# Designing a minibinder against PduH

Our target is the PduH protein from Rubrobacteraceae, or possibly one domain of it: MPAAGRRNVTPDEPERPAIHVALGNEADERLYGRVAVGAEEEGIPCRLVPEEGSDAVALAFSAAGSSRLGVGVGVASGRVAVHERHMPAGRPVVATEAGDRAEDACRQAGSNAARLVIGVPLWLLQER

We start from this minibinder: MKTAEEKIEEVLEKVRTAPSSELRQTVRKASISMAYLLEELPPKKQIEYFEKYVKVYEKKKKEQ

In silico complex, binder last:
């Protein structure tokens, strides 16, 4: 049998463990950036992962399952959710109906996702 | 039947008594529980118990 083709033309680097972020309906890279800022302020990197859908909780769950850190953030349809791989799929750690405050909610979600990774208390007090 | 406040005190006690080697995971679980339990309380009580939780964590961290 002839040899199989090559998988990559460049050497693979080990991926840094990161919080995974999935964007769905009504979410874009600007909102990913807000999540990443929140997490980076706590010292934890994020990675945008390819997903689709309108359910932020489901997106967060899938993102958590693919993360080596076991934590994921999902953003869709004006909602932001933080999930952890050991939670039941329908029970996120936190979820916020952000509406027009999506940028602030995403930053807080990034911070809380990072705090889950570190093992320190989350920001649980709401302005409202 | 336990109240939200009684459940919160149980969560705090788990943090207080956690071995150092388990503190990271204990706090991770405690934060999840607190996220749900605090929402059952009026806003002033949410602040009170959240601040208590942070103080319990900080005291435990210093003991390491």

The structures and binding effects here are all model predictions, not experimental findings.

## S31->N and K61->R

With S31->N and K61->R in the binder, predicted affinity improves over the starting design. Serine 31, on the binder's second helix, rests against target L122. Asparagine keeps that contact, reaches target P121, and hydrogen-bonds to the backbone of target V120 and L122. An amide both donates and accepts hydrogen bonds, which suits exposed backbone. Binder position 61 makes no lasting contact before or after, but the mutations arrive together, so we cannot divide the credit. We carry both forward as the current lead.

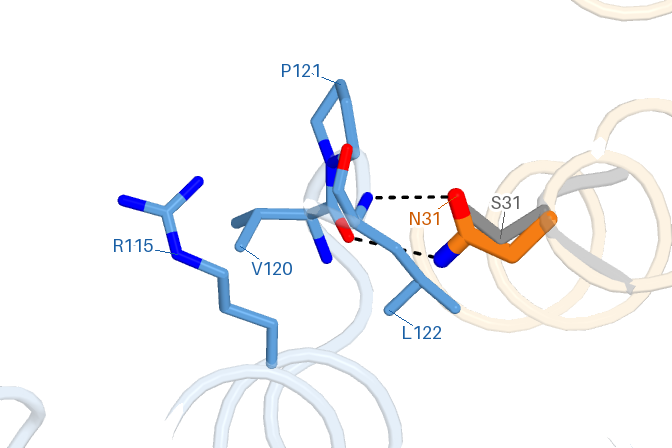
Binder S31->N, with the old side chain in gray, the new one in orange, and target R115, V120, P121 and L122 in blue. Only one of the repeated predictions is pictured each time, with dashes for its possible hydrogen bonds; the text goes by what most predictions agree on, which may be fewer bonds.

## I32->V and Y57->L

I32->V and Y57->L in the binder are predicted to weaken binding greatly. In the lead, isoleucine 32 lies against target M87 and V93, while tyrosine 57, on the third helix, covers target V120 and P121. Smaller side chains may underfill both patches, but the variant cannot be placed reliably, so its contacts are unknown. We keep the lead.

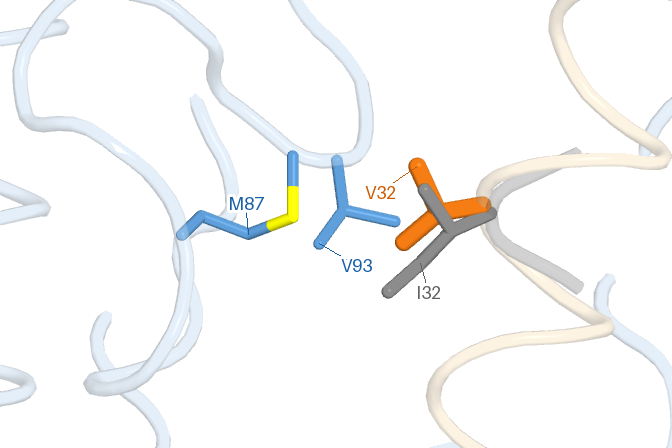
Binder I32->V beside target M87 and V93.

## Y53->A and Y57->I

With Y53->A and Y57->I, we expect affinity to fall sharply. Both binder tyrosines lean on target P121, and aromatic rings are good partners for proline. Alanine loses that contact, and isoleucine keeps it but lets go of target V120. Binder R24 and R28 gain contacts elsewhere, apparently too little to make up for the missing rings.

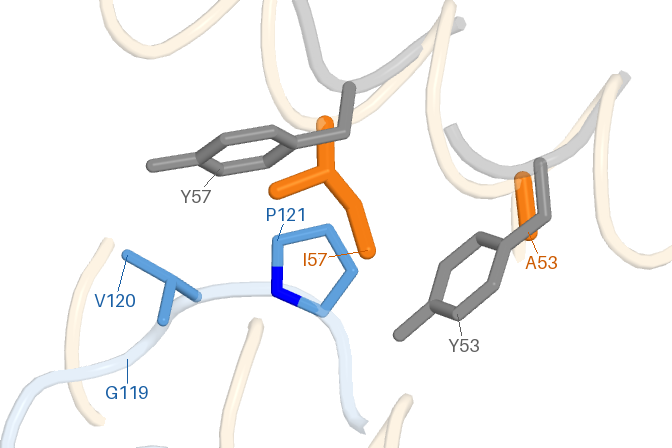
Binder Y53->A and Y57->I around target G119, V120 and P121.

## R24->S

For R24->S, predicted affinity stays about level with the current lead. Arginine at this second-helix position hydrogen-bonds to the backbone of target I118, and so does serine. The long, charged side chain therefore seems dispensable. With no clear gain, the lead keeps its arginine.

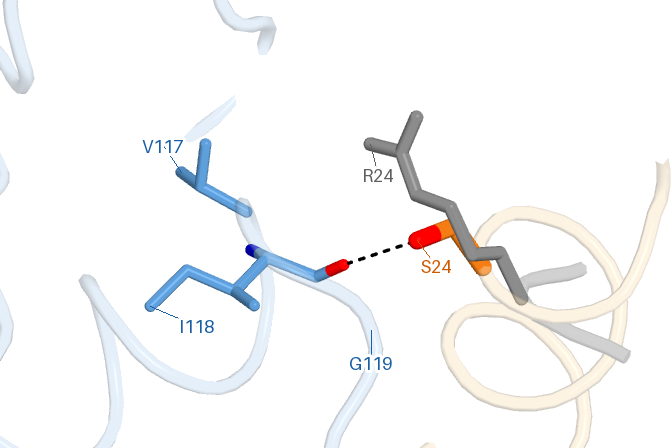
Binder R24->S near target V117, I118 and G119.

## I47->Y

I47->Y in the binder's third helix weakens modelled binding. Isoleucine sits against target L125, and tyrosine does too, so the contacts do not explain the loss. We stay with isoleucine.

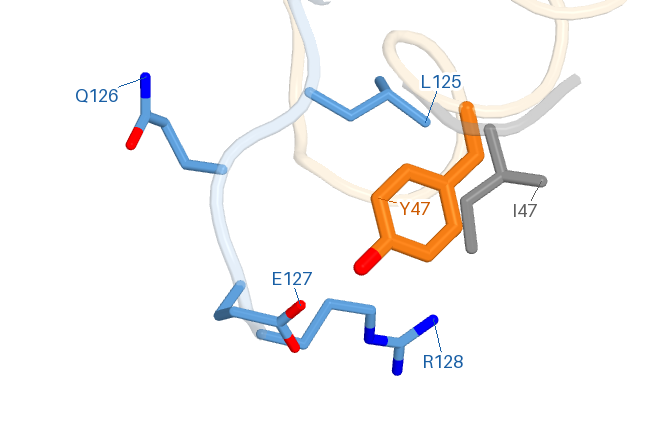
Binder I47->Y alongside target L125, Q126, E127 and R128.

## M34->V and Q46->F

If we make M34->V and Q46->F, affinity is expected to drop steeply. In the lead, binder M34 only grazes target L124, and binder Q46 only grazes target L125. The variant has no dependable bound arrangement, and such light contacts do not tell us why. Valine is a poorer helix former than methionine, although we cannot single it out.

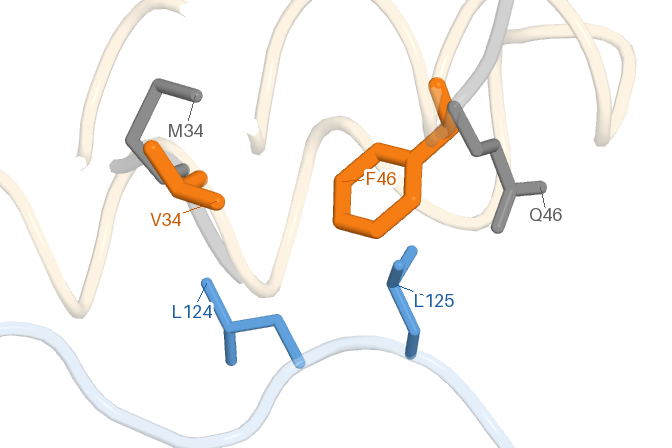
Binder M34->V and Q46->F, laid onto the earlier design's pose, with target L124 and L125.

## F50->V

For F50->V, computed affinity is lower than the current lead's. From the third helix, phenylalanine spans target L122, L124 and L125, whereas valine reaches only the last of these. We can infer that this cluster of leucines needs a large hydrophobic surface to cover it.

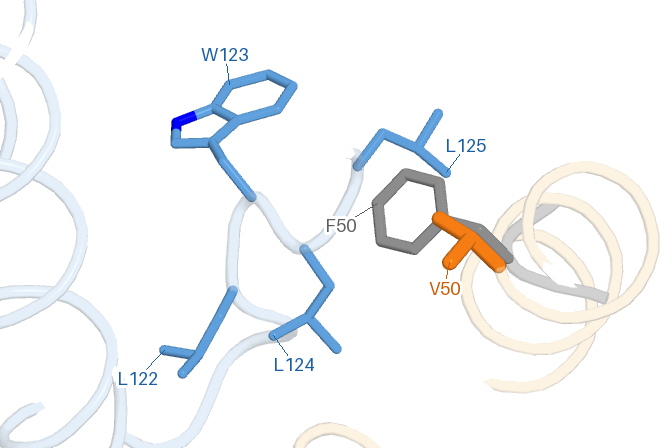
Binder F50->V facing target L122, W123, L124 and L125.

## V27->E, A35->Q, Y36->N and Q46->R

Together, V27->E, A35->Q, Y36->N and Q46->R greatly weaken predicted binding. Binder V27 contacts target G119, V120 and P121, but glutamate keeps only the glycine. Binder Y36 hydrogen-bonds to the backbone of target P92, while asparagine merely brushes target R91. The new glutamine 35 meets target L122, and arginine 46 finds no steady partner.

The whole binder shifts, and its N31, I32 and L38 each lose packing. This much polarity plausibly suits a largely nonpolar surface poorly.

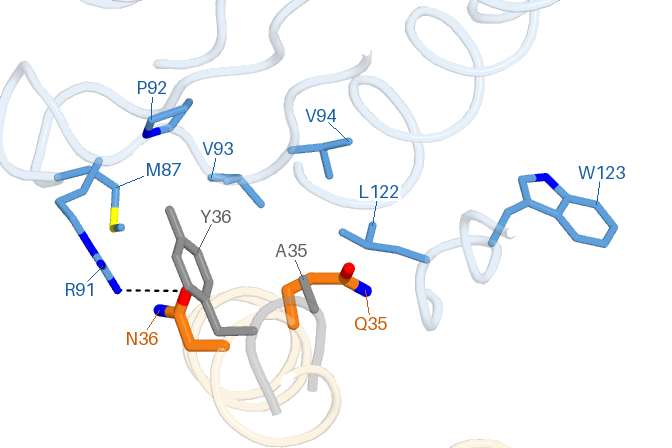
Binder A35->Q and Y36->N among target residues including R91, P92, V93 and L122.

## R24->L, L38->E, I47->V and Y57->E

With R24->L, L38->E, I47->V and Y57->E, we expect a large fall in affinity. No trustworthy pose emerges, so we reason from the lead. There, binder L38 contacts target L124 and binder Y57 covers target V120 and P121, nonpolar places where burying glutamate could be costly. Leucine 24 also lacks a polar side chain for the backbone of target I118, and valine 47 offers less surface to target L125.

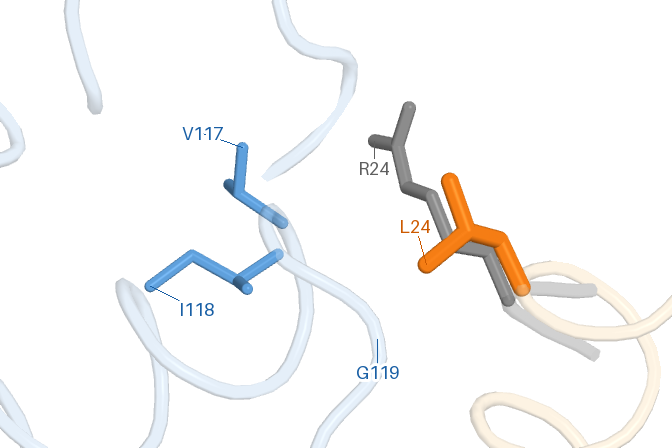
Binder R24->L, laid onto the earlier design's pose, near target V117, I118 and G119.

## R28->Y and Q46->N

After R28->Y and Q46->N, predicted affinity is below that of the current lead. Arginine 28, on the second helix, hydrogen-bonds to the backbone of target L116 and V117 at the end of a helix, where positive charge is often welcome. Tyrosine instead hydrogen-bonds to target E84 and lies against target L116. Binder position 46 still skims target L125, while binder F50 loses target L122. Giving up the backbone bonds may matter, but the pair does not isolate that effect.

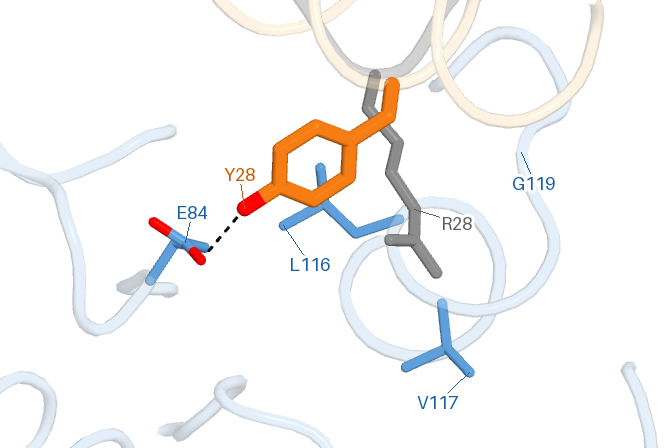
Binder R28->Y with target E84, L116, V117 and G119.

## R28->L, Y36->F, L38->K and Y53->F

R28->L, Y36->F, L38->K and Y53->F in the binder are modelled to weaken binding severely. Every new side chain still touches the target: leucine at L116 and G119, phenylalanine 36 at M87 and R91, lysine at L124, and phenylalanine 53 at P121. But notice that binder positions 28 and 36 lose their hydrogen bonds to the target backbone, and lysine brings a charge near a leucine. Packing alone seems insufficient.

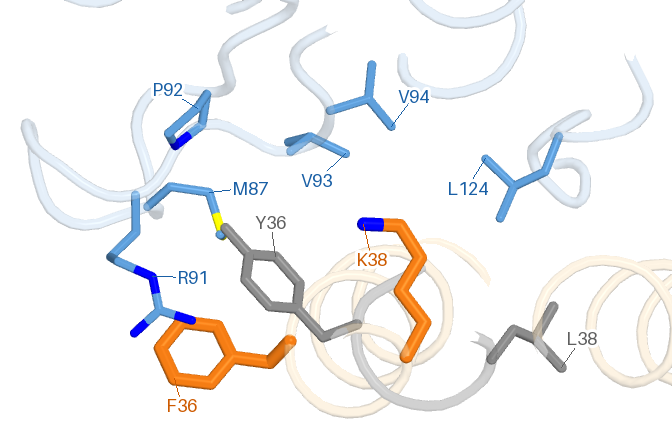
Binder Y36->F and L38->K with target residues including M87, R91, P92 and L124.

## L38->V and Y53->L

If we introduce L38->V and Y53->L, affinity is predicted to decrease sharply. The shorter valine no longer holds target L124, although leucine 53 still meets target P121. Contacts rearrange elsewhere too: binder Y36 loses its bond to target P92, and binder F50 loses target L125. Side-chain size and shape appear to matter even when the replacements are hydrophobic.

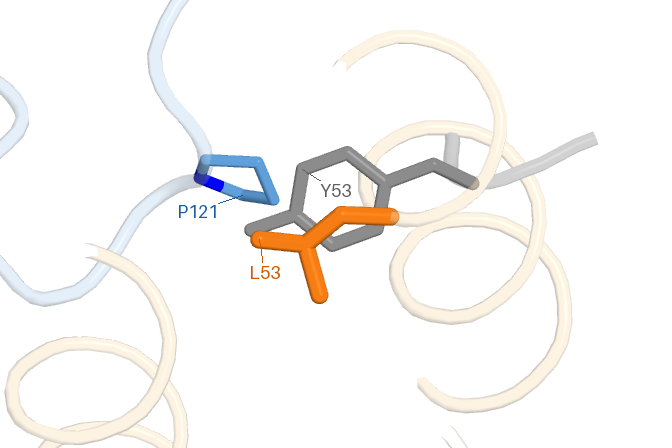
Binder Y53->L next to target P121.

## R28->E and Y36->M

For R28->E and Y36->M, computed affinity is far below the current lead's. Glutamate cannot donate arginine's hydrogen bonds to the backbone of target L116 and V117, and nearby target E84 may repel it. Methionine settles against target M87 and R91 without tyrosine's bond to target P92. Again, a large loss accompanies the removal of both donors.

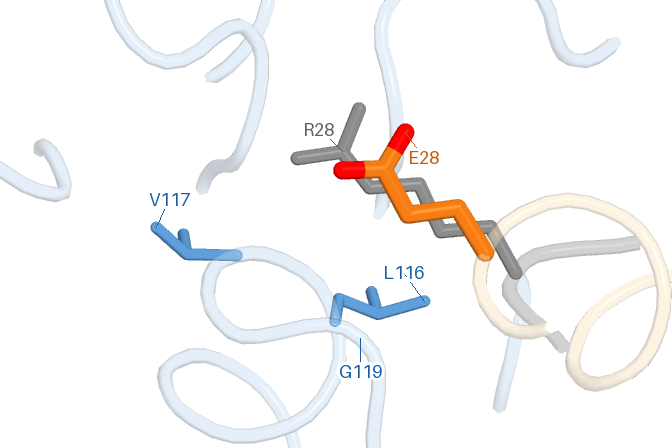
Binder R28->E near target L116, V117 and G119.

## A35->Y and Y36->L

A35->Y and Y36->L in the second helix greatly weaken predicted binding. In the lead, the small alanine lightly touches target V93, V94 and L124, so tyrosine might crowd that space. Leucine 36 has no hydroxyl to offer the backbone of target P92. Both ideas are tentative, because this variant's placement is uncertain.

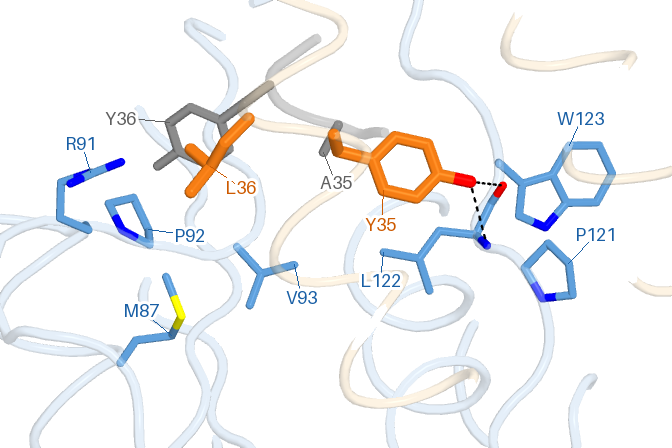
Binder A35->Y and Y36->L, laid onto the earlier design's pose, with target residues including M87, P92, V93 and L122.

## R24->Q, M34->A, I47->V and Y57->W

With R24->Q, M34->A, I47->V and Y57->W, we expect affinity to decrease. Tryptophan preserves the contacts with target V120 and P121, glutamine moves a backbone hydrogen bond from target I118 to V117, and alanine still grazes target L124. Valine, however, draws back from target L125. That loosening may contribute, but other contacts are gained and no single cause stands out.

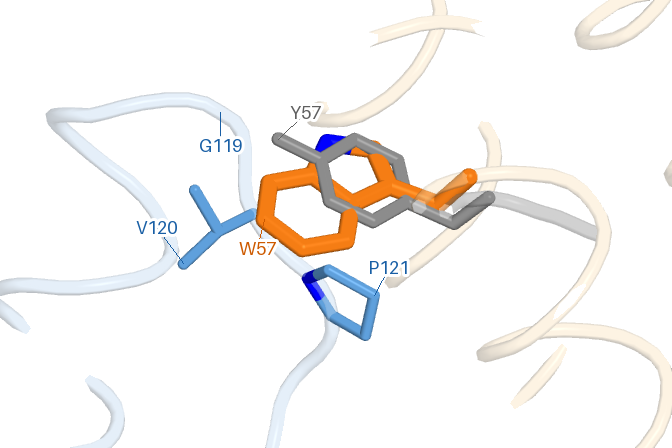
Binder Y57->W beside target G119, V120 and P121.

## R24->Q, V27->A, F50->E and Y57->F

After R24->Q, V27->A, F50->E and Y57->F, predicted affinity is greatly diminished against the current lead. Glutamine 24 and phenylalanine 57 keep their predecessors' contacts, but alanine 27 loses target V120 and P121. Glutamate 50 gains a hydrogen bond to the backbone of target L124 while giving up packing against target L122 and L124. The new bond apparently cannot repay the lost hydrophobic cover.

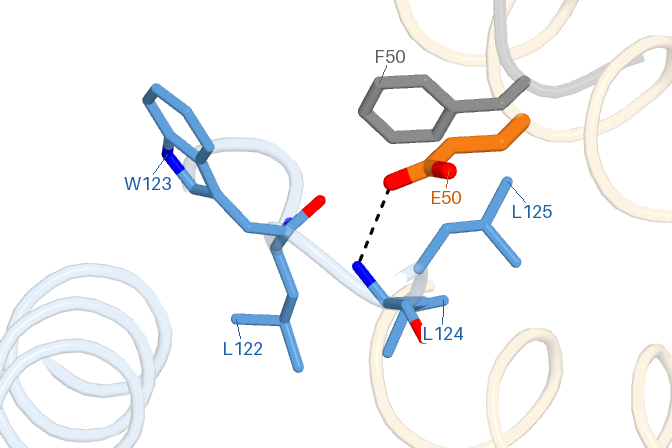
Binder F50->E facing target L122, W123, L124 and L125.

## F50->Y

F50->Y in the binder is predicted to strengthen binding. Like phenylalanine, tyrosine spans target L122, L124 and L125, and it adds a hydrogen bond to the backbone of target L122. Compare valine and glutamate here, which both surrender packing: the likely advantage is adding a bond while keeping the ring. This mutation acts alone, so it earns the credit, and the variant becomes the current lead.

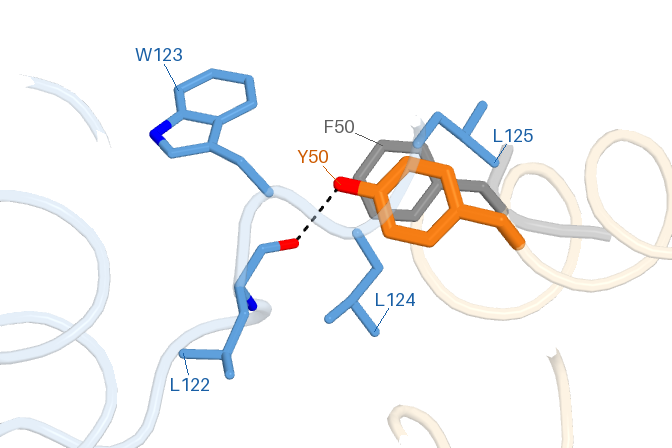
Binder F50->Y facing target L122, W123, L124 and L125.

## R24->P, Q25->L, E39->K and K60->R

With R24->P, Q25->L, E39->K and K60->R, we expect affinity to increase. Arginine 24 rests against target I118 in the lead, while proline only brushes target I118 and G119. The other mutated positions make no lasting contact before or after.

Nearby, binder V27 loses target P121, but binder R28 gains a hydrogen bond to the backbone of target L69 and nestles against target E84 and L116. The benefit may therefore be indirect, and we cannot assign it to one mutation. We carry all four forward.

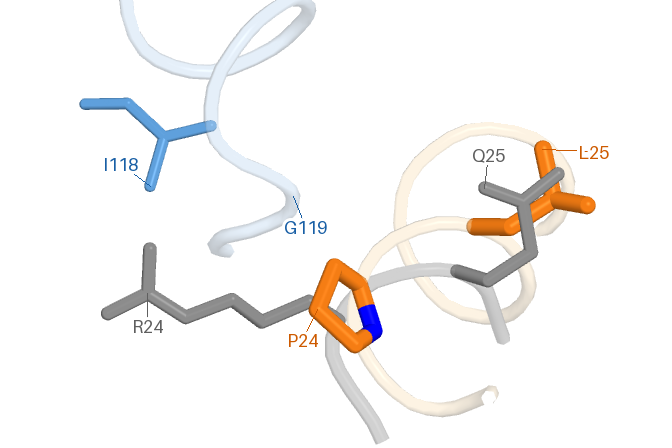
Binder R24->P and Q25->L with target I118 and G119.

## The combined design: R24->P, Q25->L, S31->N, E39->K, F50->Y, K60->R and K61->R

That variant is our best overall, with a confidently modelled interface and predicted binding far better than at the start.

Here is its sequence: MKTAEEKIEEVLEKVRTAPSSELPLTVRKANISMAYLLKELPPKKQIEYYEKYVKVYEKRRKEQ

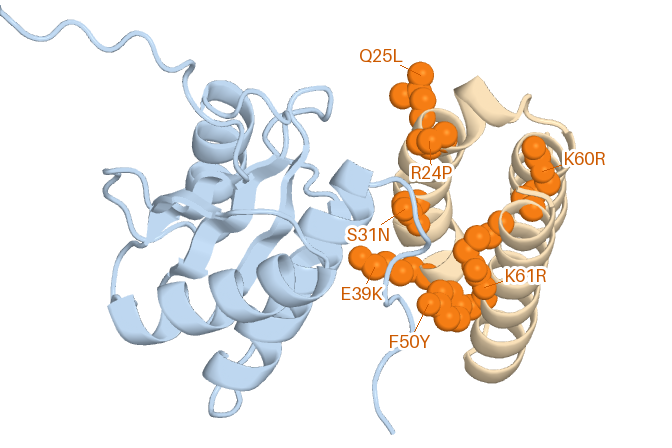
The whole final complex, with the target in pale blue, the binder in pale orange, and side chains that differ from the start as orange spheres.

## What this target wants from a binder

The predictions favor hydrophobic cover along the target loop from G119 to L125. On the binder, that means valine at 27, aromatic rings at 53 and 57 around target P121, leucine at 38 against target L124, and isoleucine at 47 against target L125. Binder I32 covers the neighboring patch at target M87 and V93.

They also favor side chains that hydrogen-bond to the target backbone: binder N31 to target V120 and L122, binder Y36 to target P92, and binder Y50 to target L122. Binder R28 bonds to target L69 and forms a salt bridge with target E84. The preferences at binder positions 47 and 50 rest on single mutations, while the others are inferred from combinations and contacts. Binder position 24 tolerates change.

Finally, the predictions argue against shrinking the hydrophobic side chains, putting charges on the nonpolar patches, removing the hydrogen-bond donors at binder positions 28 and 36, or adding bulk at 35 or 47. They favor adding a backbone hydrogen bond where the existing packing can stay intact.